# Side-chain changes in an antibody against a copper chaperone

The target is a copper chaperone from the Terrabacteria group, possibly a single domain of it: MIQTTIHIDGMMCGMCEAHINDAIRKAFSVKKVSASHGKGTAVVLSEEPLDESQLKHIIDETGYTFVSAQVGEPRKRFLGLF

The starting binder is an antibody Fv, made of heavy-chain and light-chain variable domains: VH: QVQLVQSGAEVKKPGSSVKVSCKASGGTYISIAASWVRQAPGQGLEWMGWIIPLSGTTNYAQKFQGRVIITADESSNTAYMELNSLKSEDTAVYYCAKLVLGRKKVDGEDKPESKPIWGQGTMVTVSS VL: DIVLTQTPLSLPVSLGDQASISCRSSQSLLDSDGNNDLHWYLQKPGQSPKLLIYKASNRASGVPDRFSGSGSGTDFTLKISRVEAEDLGVYFCSQDWVNKPWTFGAGTKLELK

The site centers on the target's helical stretch from Gly14 to Lys26. Around it lie loop residues Gly10, Met12, Cys13, His37 and Gly38, and the segment from Glu61 to Thr65. All structures and outcomes here are computed by a structural model and have not been verified by measurement.

Residues are numbered sequentially along each chain, without an antibody numbering scheme, and CDRs are the antibody's binding loops. Each variant is built on and compared with the baseline, the best design so far. The starting design cannot be reliably placed on the target.

## Heavy-chain Leu101 to Asn, light-chain Val98 to Asn

Q: Heavy-chain Leu101 in CDR-H3 and light-chain Val98 in CDR-L3 have no established contacts. What happens when both become Asn?

A: The pair is computed to be unfavorable, and the binding geometry stays uncertain. Two hydrophobic groups become polar amides, but no contacts are available to explain the result.

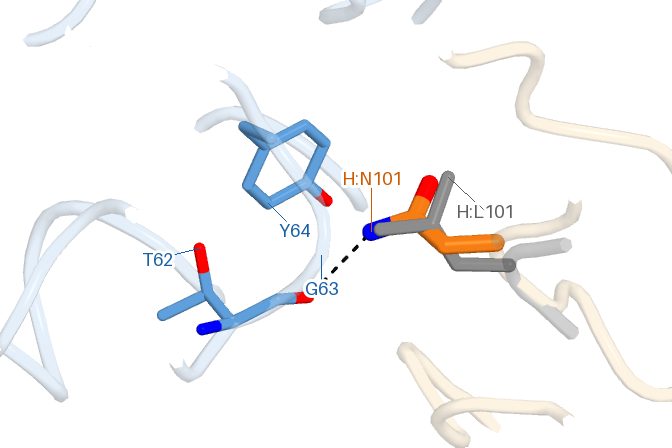
Heavy-chain Leu101 to Asn beside target Thr62, Gly63 and Tyr64, with the old side chain gray, the new one orange and target residues blue. Here and below, any dashes link polar atoms that lie close in one sampled model; the text goes by what most predictions agree on, which may be fewer bonds.

## Light-chain Leu30 to Val and Val98 to Asn

Q: Light-chain Leu30 in CDR-L1 also lacks known partners. How does shortening it to Val fare alongside light-chain Val98 to Asn?

A: This variant is predicted to bind worse and still has no reliable placement. Asn98 appears in both variants so far, but never alone, so its own effect is unknown.

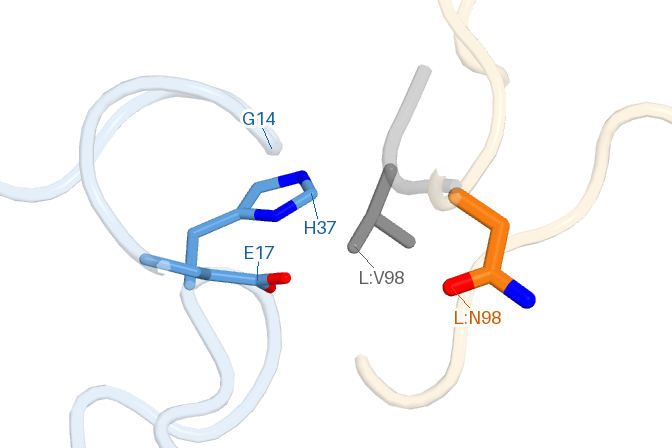
Light-chain Val98 to Asn with target Gly14, Glu17 and His37.

## Heavy-chain Leu54 to Gly

Q: Heavy-chain Leu54 sits in CDR-H2, with no defined contacts. What does changing it to Gly do?

A: The change is disfavored by the calculation, and the complex remains ill defined. Gly removes a hydrophobic side chain and loosens the backbone, either of which could matter.

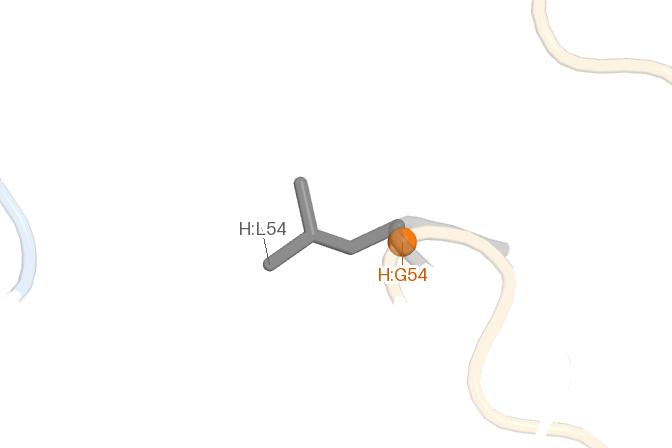
Heavy-chain Leu54 to Gly, with the old binder laid onto the new pose and no target residue near enough to draw.

## Light-chain Asp37 to Ser and Lys55 to Arg

Q: Neither light-chain Asp37 in CDR-L1 nor Lys55 in CDR-L2 has an assignable partner. What follows when they become Ser and Arg, respectively?

A: The pair is predicted to diminish binding. It removes a negative charge and reshapes a positive one, but with the orientation still unsettled, the cause is unclear.

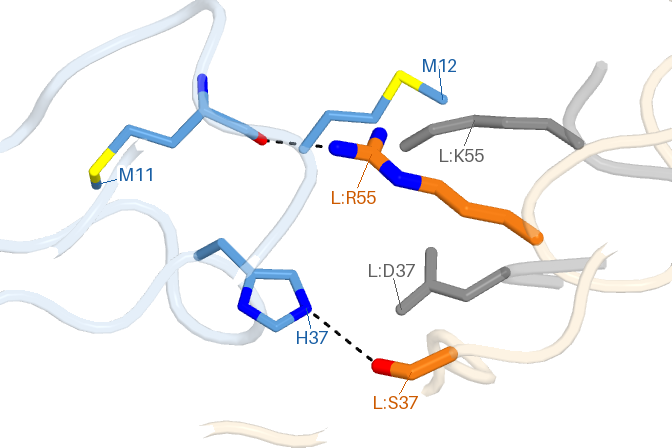
Light-chain Lys55 to Arg and Asp37 to Ser with target Met11, Met12 and His37.

## Heavy-chain Thr57 to Arg and Glu113 to Ser

Q: Heavy-chain Thr57 in CDR-H2 and Glu113 in CDR-H3 have no known contacts. How does the design respond to Arg at 57 and Ser at 113?

A: It is predicted to bind far better and becomes the baseline. The complex now has a defined arrangement, with Arg57 forming a salt bridge to target Asp22, though it also lies near the like-charged target Arg25. Ser113 makes no lasting target contact. The salt bridge plausibly anchors the loop, but removing Glu113's charge may contribute too.

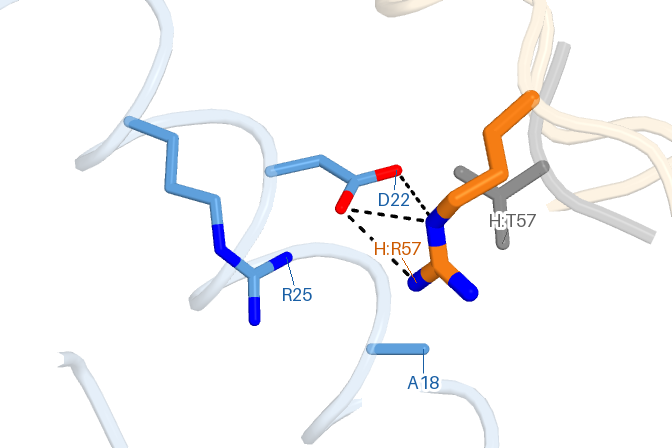
Heavy-chain Thr57 to Arg with target Ala18, Asp22 and Arg25.

## Heavy-chain Leu101 to Ile

Q: In this baseline, heavy-chain Leu101 rests against target Gly63 and Tyr64. What happens with its isomer, Ile?

A: Ile is predicted to boost binding and is carried forward. It touches the same two residues, while heavy-chain Arg103 trades a hydrogen bond to the backbone of target Gly63 for bonds to the Tyr64 backbone and Thr65. Ile branches closer to the main chain, which may improve the fit or steady CDR-H3.

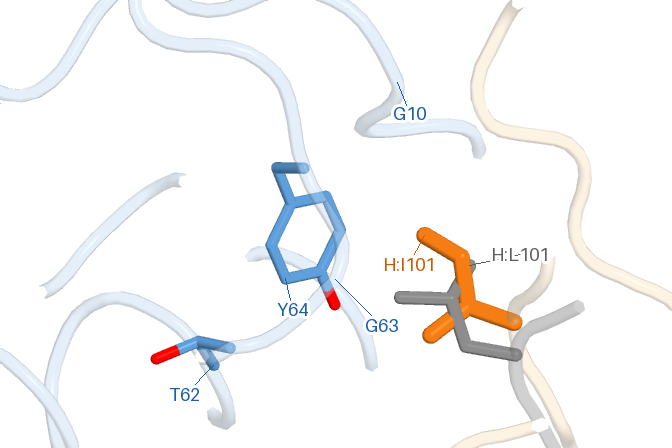
Heavy-chain Leu101 to Ile with target Gly10, Thr62, Gly63 and Tyr64.

## Heavy-chain Ser114 to Leu, light-chain Val98 to Ser

Q: Heavy-chain Ser114 in CDR-H3 grazes target Met12 and Cys16, while light-chain Val98 lies against target Gly14 and Met15. What if Ser114 becomes Leu and Val98 becomes Ser?

A: The combination is computed to be favorable, and both changes enter the baseline. Leu114 packs against Met12, whereas Ser98 only brushes Met15. Light-chain Trp97 gains contact with target Cys13, light-chain Asp33 shifts its packing from target Gly38 to His37, and heavy-chain Arg103 regains its bond to Gly63. Leu suits methionine's nonpolar side chain, though neither change can be credited alone.

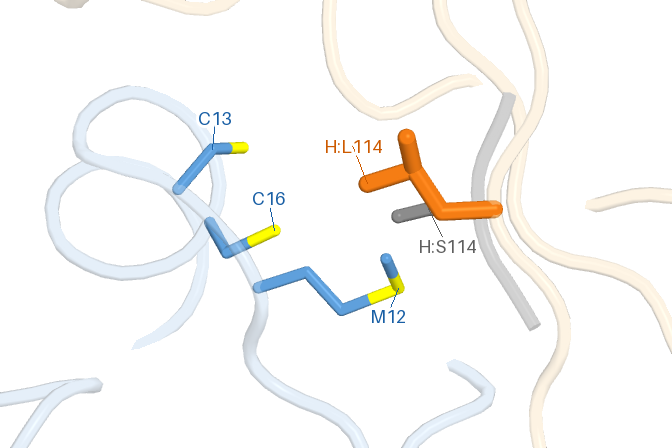
Heavy-chain Ser114 to Leu with target Met12, Cys13 and Cys16.

## Heavy-chain Leu99 to Asn, light-chain Ser32 to Arg

Q: Heavy-chain Leu99 in CDR-H3 contacts target Met15, and light-chain Ser32 in CDR-L1 skims target His37 and Gly38. How do Asn99 and Arg32 compare?

A: They are strongly disfavored by the calculation. Asn99 still meets Met15, and Arg32 reaches target Gly38 and Lys39, hydrogen-bonding to the latter's backbone. Despite other added contacts, heavy-chain Ile52 loses Met15, heavy-chain Pro112 loses target Tyr64, and light-chain Asp31 loses its bond to His37. A polar amide beside methionine and a positive charge beside lysine could both be costly.

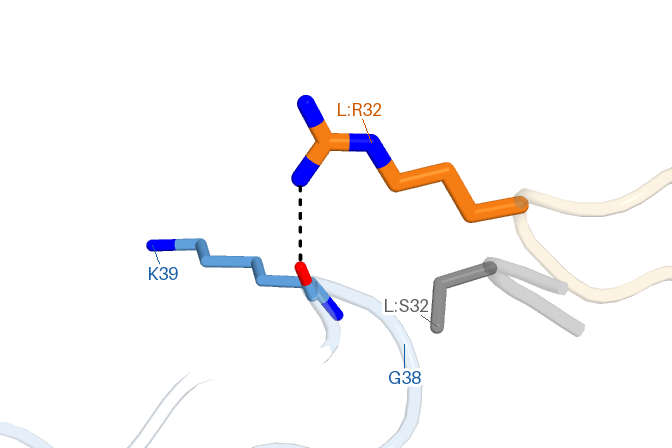
Light-chain Ser32 to Arg with target Gly38 and Lys39, the old binder laid onto the new pose.

## Heavy-chain Ile32 to Thr and Ile52 to Arg

Q: Heavy-chain Ile32 in CDR-H1 touches target Met15 and His19, and Ile52 in CDR-H2 touches Met15 and Ala18. What comes of Thr at 32 and Arg at 52?

A: The variant is predicted to bind far worse and can no longer be placed with confidence. Making two neighbors of Met15 polar or charged probably disrupts its hydrophobic surroundings.

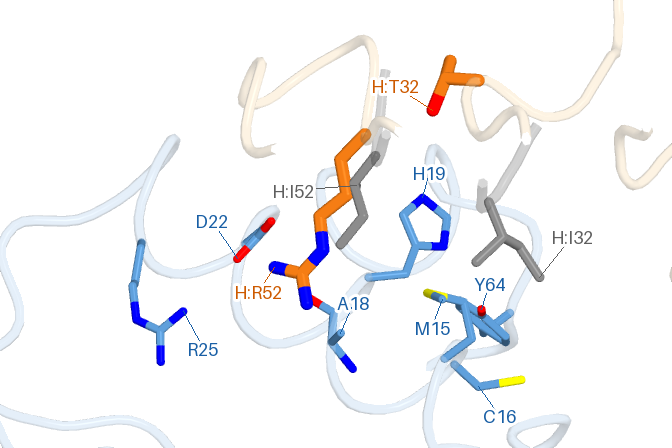
Heavy-chain Ile52 to Arg and Ile32 to Thr, laid onto the earlier design's pose, with target residues including Met15, Ala18 and His19.

## Heavy-chain Ile32 to Leu

Q: What if heavy-chain Ile32, against target Met15 and His19, changes alone to Leu?

A: This is computed to be highly unfavorable. Leu keeps both contacts and adds target Cys16, but heavy-chain Pro112 parts from target Tyr64 and light-chain Trp97 from target Cys13. Since size and hydrophobicity are nearly unchanged, the position seems to depend on Ile's shape.

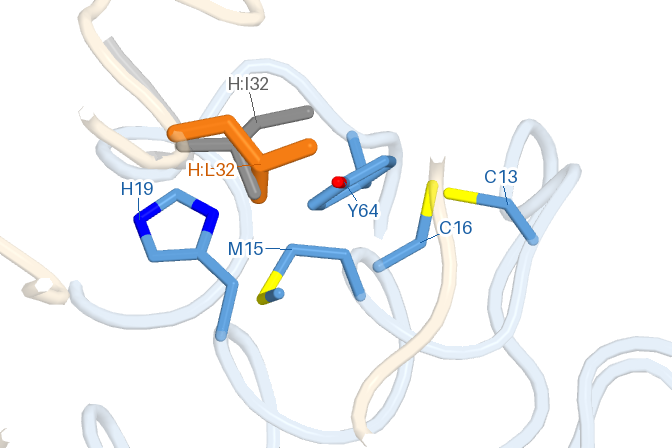
Heavy-chain Ile32 to Leu with target Cys13, Met15, Cys16, His19 and Tyr64.

## Light-chain Trp102 to Phe

Q: Light-chain Trp102 in CDR-L3 lies against target Met15. How does the smaller aromatic Phe fare?

A: Phe is predicted to diminish binding greatly. It still touches Met15, and heavy-chain Ile32 and Ile52 gain contacts. However, heavy-chain Leu99 loses Met15, and light-chain Asp31 and Asp33 lose their hydrogen bonds to target His37. Trp's larger ring system may hold the surrounding loops in position.

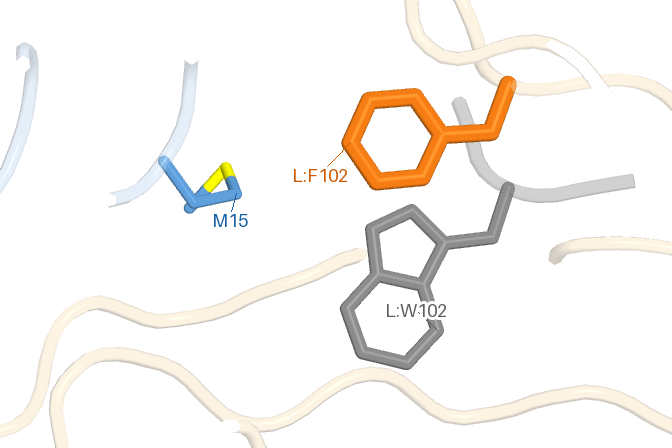
Light-chain Trp102 to Phe with target Met15.

## Heavy-chain Ile52 to Ala, light-chain Tyr54 to Trp

Q: Heavy-chain Ile52 contacts target Met15 and Ala18, while light-chain Tyr54, in the framework, has no consistent target partner. What happens with Ala52 and Trp54?

A: The calculation heavily disfavors the pair, and the binding geometry becomes uncertain. Ala probably leaves a gap beside Met15, although the bulkier framework residue could also disturb nearby loops.

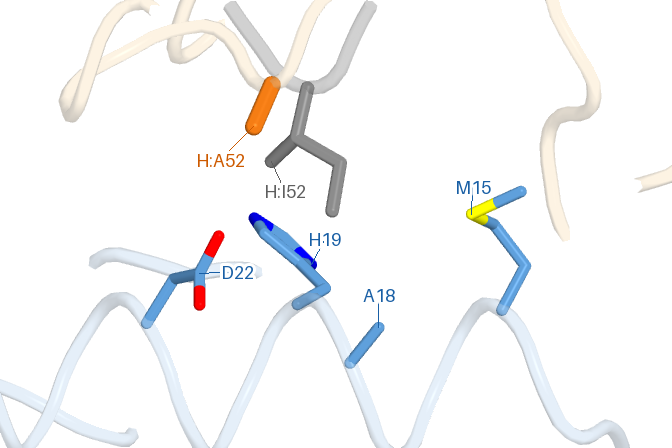
Heavy-chain Ile52 to Ala, laid onto the earlier design's pose, with target Met15, Ala18, His19 and Asp22.

## Heavy-chain Ser55 to Tyr

Q: Heavy-chain Ser55 in CDR-H2 sits against target Asp22 and hydrogen-bonds to it. What does Tyr do here?

A: With Tyr, the design is predicted to bind much worse and loses its reliable placement. Both residues have a hydroxyl, but Tyr carries it on a large ring that probably cannot fit so close to the helix.

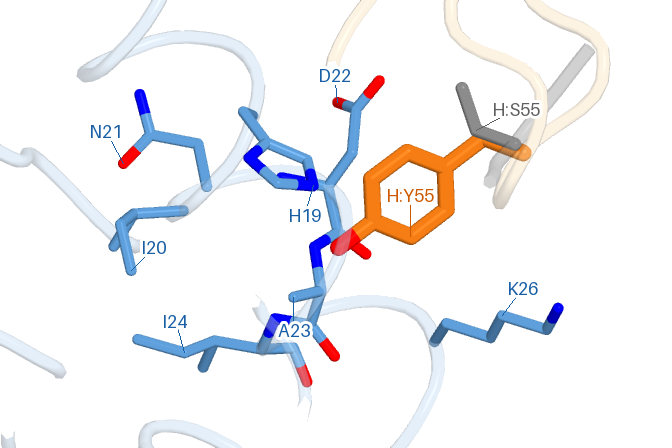
Heavy-chain Ser55 to Tyr, laid onto the earlier design's pose, with target residues including His19, Asp22, Ala23 and Lys26.

## Heavy-chain Ile30 to Val and Leu114 to Met

Q: Heavy-chain Ile30 in CDR-H1 touches target Thr62, and Leu114 touches target Met12. How do Val30 and Met114 compare?

A: Predicted binding is about the same, so the baseline stays. Val keeps Thr62, Met114 meets target Cys13 instead of Met12, and heavy-chain Ile32 adds target Cys16. Both positions may tolerate similar hydrophobic residues, unless opposing effects cancel.

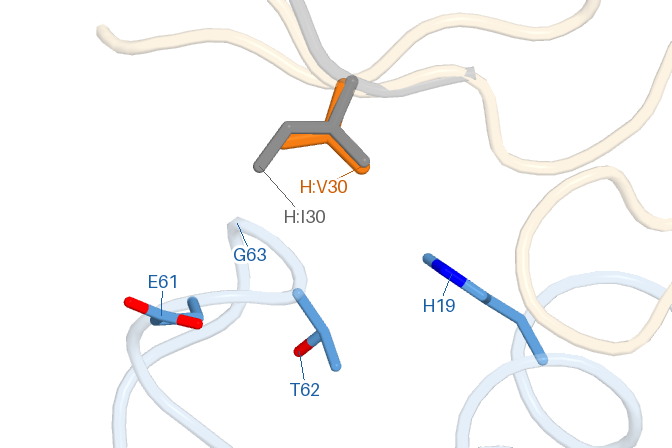
Heavy-chain Ile30 to Val with target His19, Glu61, Thr62 and Gly63.

## Light-chain Asp31 to His and Ser98 to Ile

Q: Light-chain Asp31 in CDR-L1 hydrogen-bonds to target His37, and Ser98 lightly touches target Met15. What follows from His31 and Ile98?

A: The changes are computed to be unfavorable. His31 rests on His37 without the hydrogen bond, and Ile98 only grazes target Glu17. Light-chain Asp33 also lets go of His37, and heavy-chain Leu99 of Met15. Losing the polar pairing with His37 is a plausible cause, though Ile98 may share responsibility.

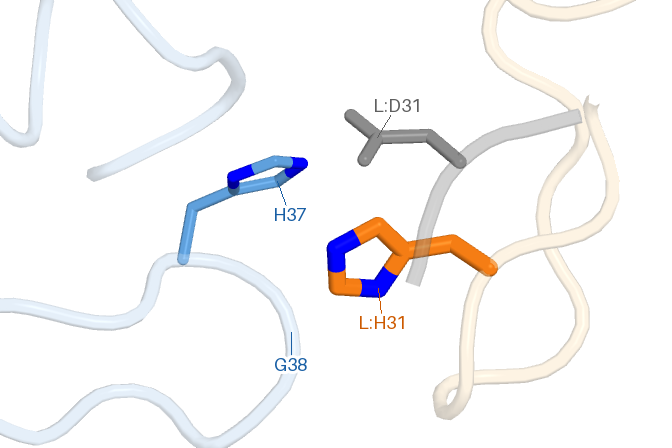
Light-chain Asp31 to His with target His37 and Gly38.

## Heavy-chain Leu99 to Gln and Arg103 to Pro

Q: In CDR-H3, heavy-chain Leu99 contacts target Met15, and Arg103 hydrogen-bonds to the backbone of target Gly63. What if they become Gln and Pro, respectively?

A: The pair is predicted to diminish binding sharply. Gln99 stays against Met15, but Pro103 has no stable target contact. Heavy-chain Ile52 loses Met15, and light-chain Asp31 and Asp33 lose their bonds to target His37 as CDR-L1 picks up target Gly38. Pro cannot donate a hydrogen bond and may distort the loop, while Gln again puts an amide beside methionine.

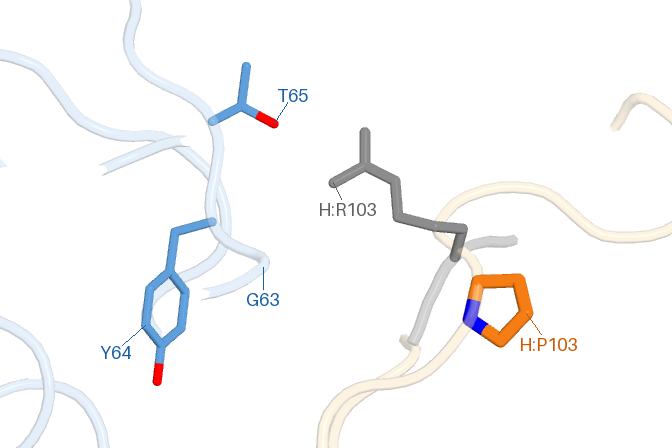
Heavy-chain Arg103 to Pro with target Gly63, Tyr64 and Thr65.

## Heavy-chain Ile30 to Val and Ile52 to Leu

Q: Heavy-chain Ile30 meets target Thr62, and Ile52 meets target Met15 and Ala18. How does the design fare with Val30 and Leu52?

A: It is predicted to bind worse. Val30 keeps Thr62, but Leu52 retains only Met15. Heavy-chain Leu54 moves against target Asp22, giving up its packing and backbone hydrogen bond with target Lys26. Val30 appeared in a neutral variant, so Leu52's altered branching is the likelier cause, though it is not tested alone.

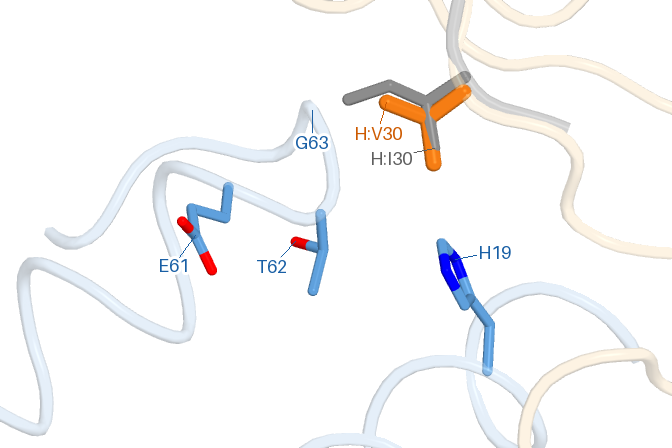
Heavy-chain Ile30 to Val with target His19, Glu61, Thr62 and Gly63.

## The resulting design

The best design overall carries heavy-chain Thr57 to Arg, Leu101 to Ile, Glu113 to Ser and Ser114 to Leu, plus light-chain Val98 to Ser. It has a confidently modelled interface and is predicted to bind far better than the start.

Its sequence is: VH: QVQLVQSGAEVKKPGSSVKVSCKASGGTYISIAASWVRQAPGQGLEWMGWIIPLSGRTNYAQKFQGRVIITADESSNTAYMELNSLKSEDTAVYYCAKLVIGRKKVDGEDKPSLKPIWGQGTMVTVSS VL: DIVLTQTPLSLPVSLGDQASISCRSSQSLLDSDGNNDLHWYLQKPGQSPKLLIYKASNRASGVPDRFSGSGSGTDFTLKISRVEAEDLGVYFCSQDWSNKPWTFGAGTKLELK

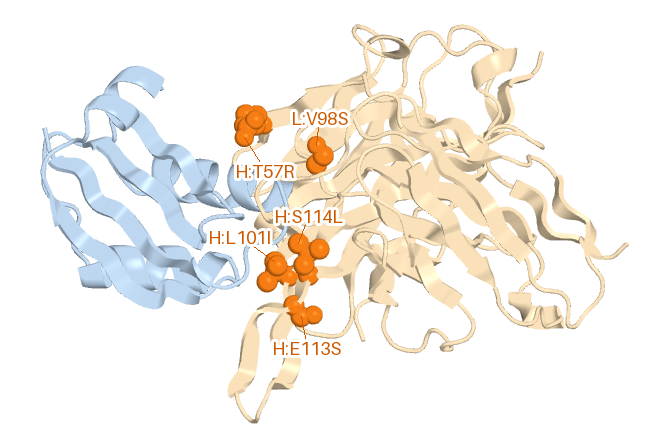
The whole final complex, with the target pale blue, the binder pale orange and side chains that differ from the start as orange spheres.

## What this target wants from a binder

The predictions favor a closely fitted hydrophobic pocket around target Met15, built from heavy-chain Ile32, Ala33, Trp50, Ile52 and Leu99 with light-chain Trp102. Ile at 32 and Trp at 102 are strongly preferred even over close relatives.

At target Asp22, they favor a small hydrogen-bonding residue, heavy-chain Ser55, beside the positive Arg57. Heavy-chain Leu54 covers target His19, Ala23 and Lys26 nearby. Target Gly63 and Tyr64 suit heavy-chain Ile101, with Arg103 donating a hydrogen bond to the backbone. Target His37 pairs with the carboxylates of light-chain Asp31 and Asp33. Heavy-chain positions 30 and 114 appear to accept some hydrophobic variation.

The calculations argue against polar or undersized residues around Met15, a bulky ring at heavy-chain 55, and changes that loosen the bonds to His37. They also caution against treating Ile and Leu as interchangeable: Ile is preferred at heavy-chain 32 and 101, and probably at 52.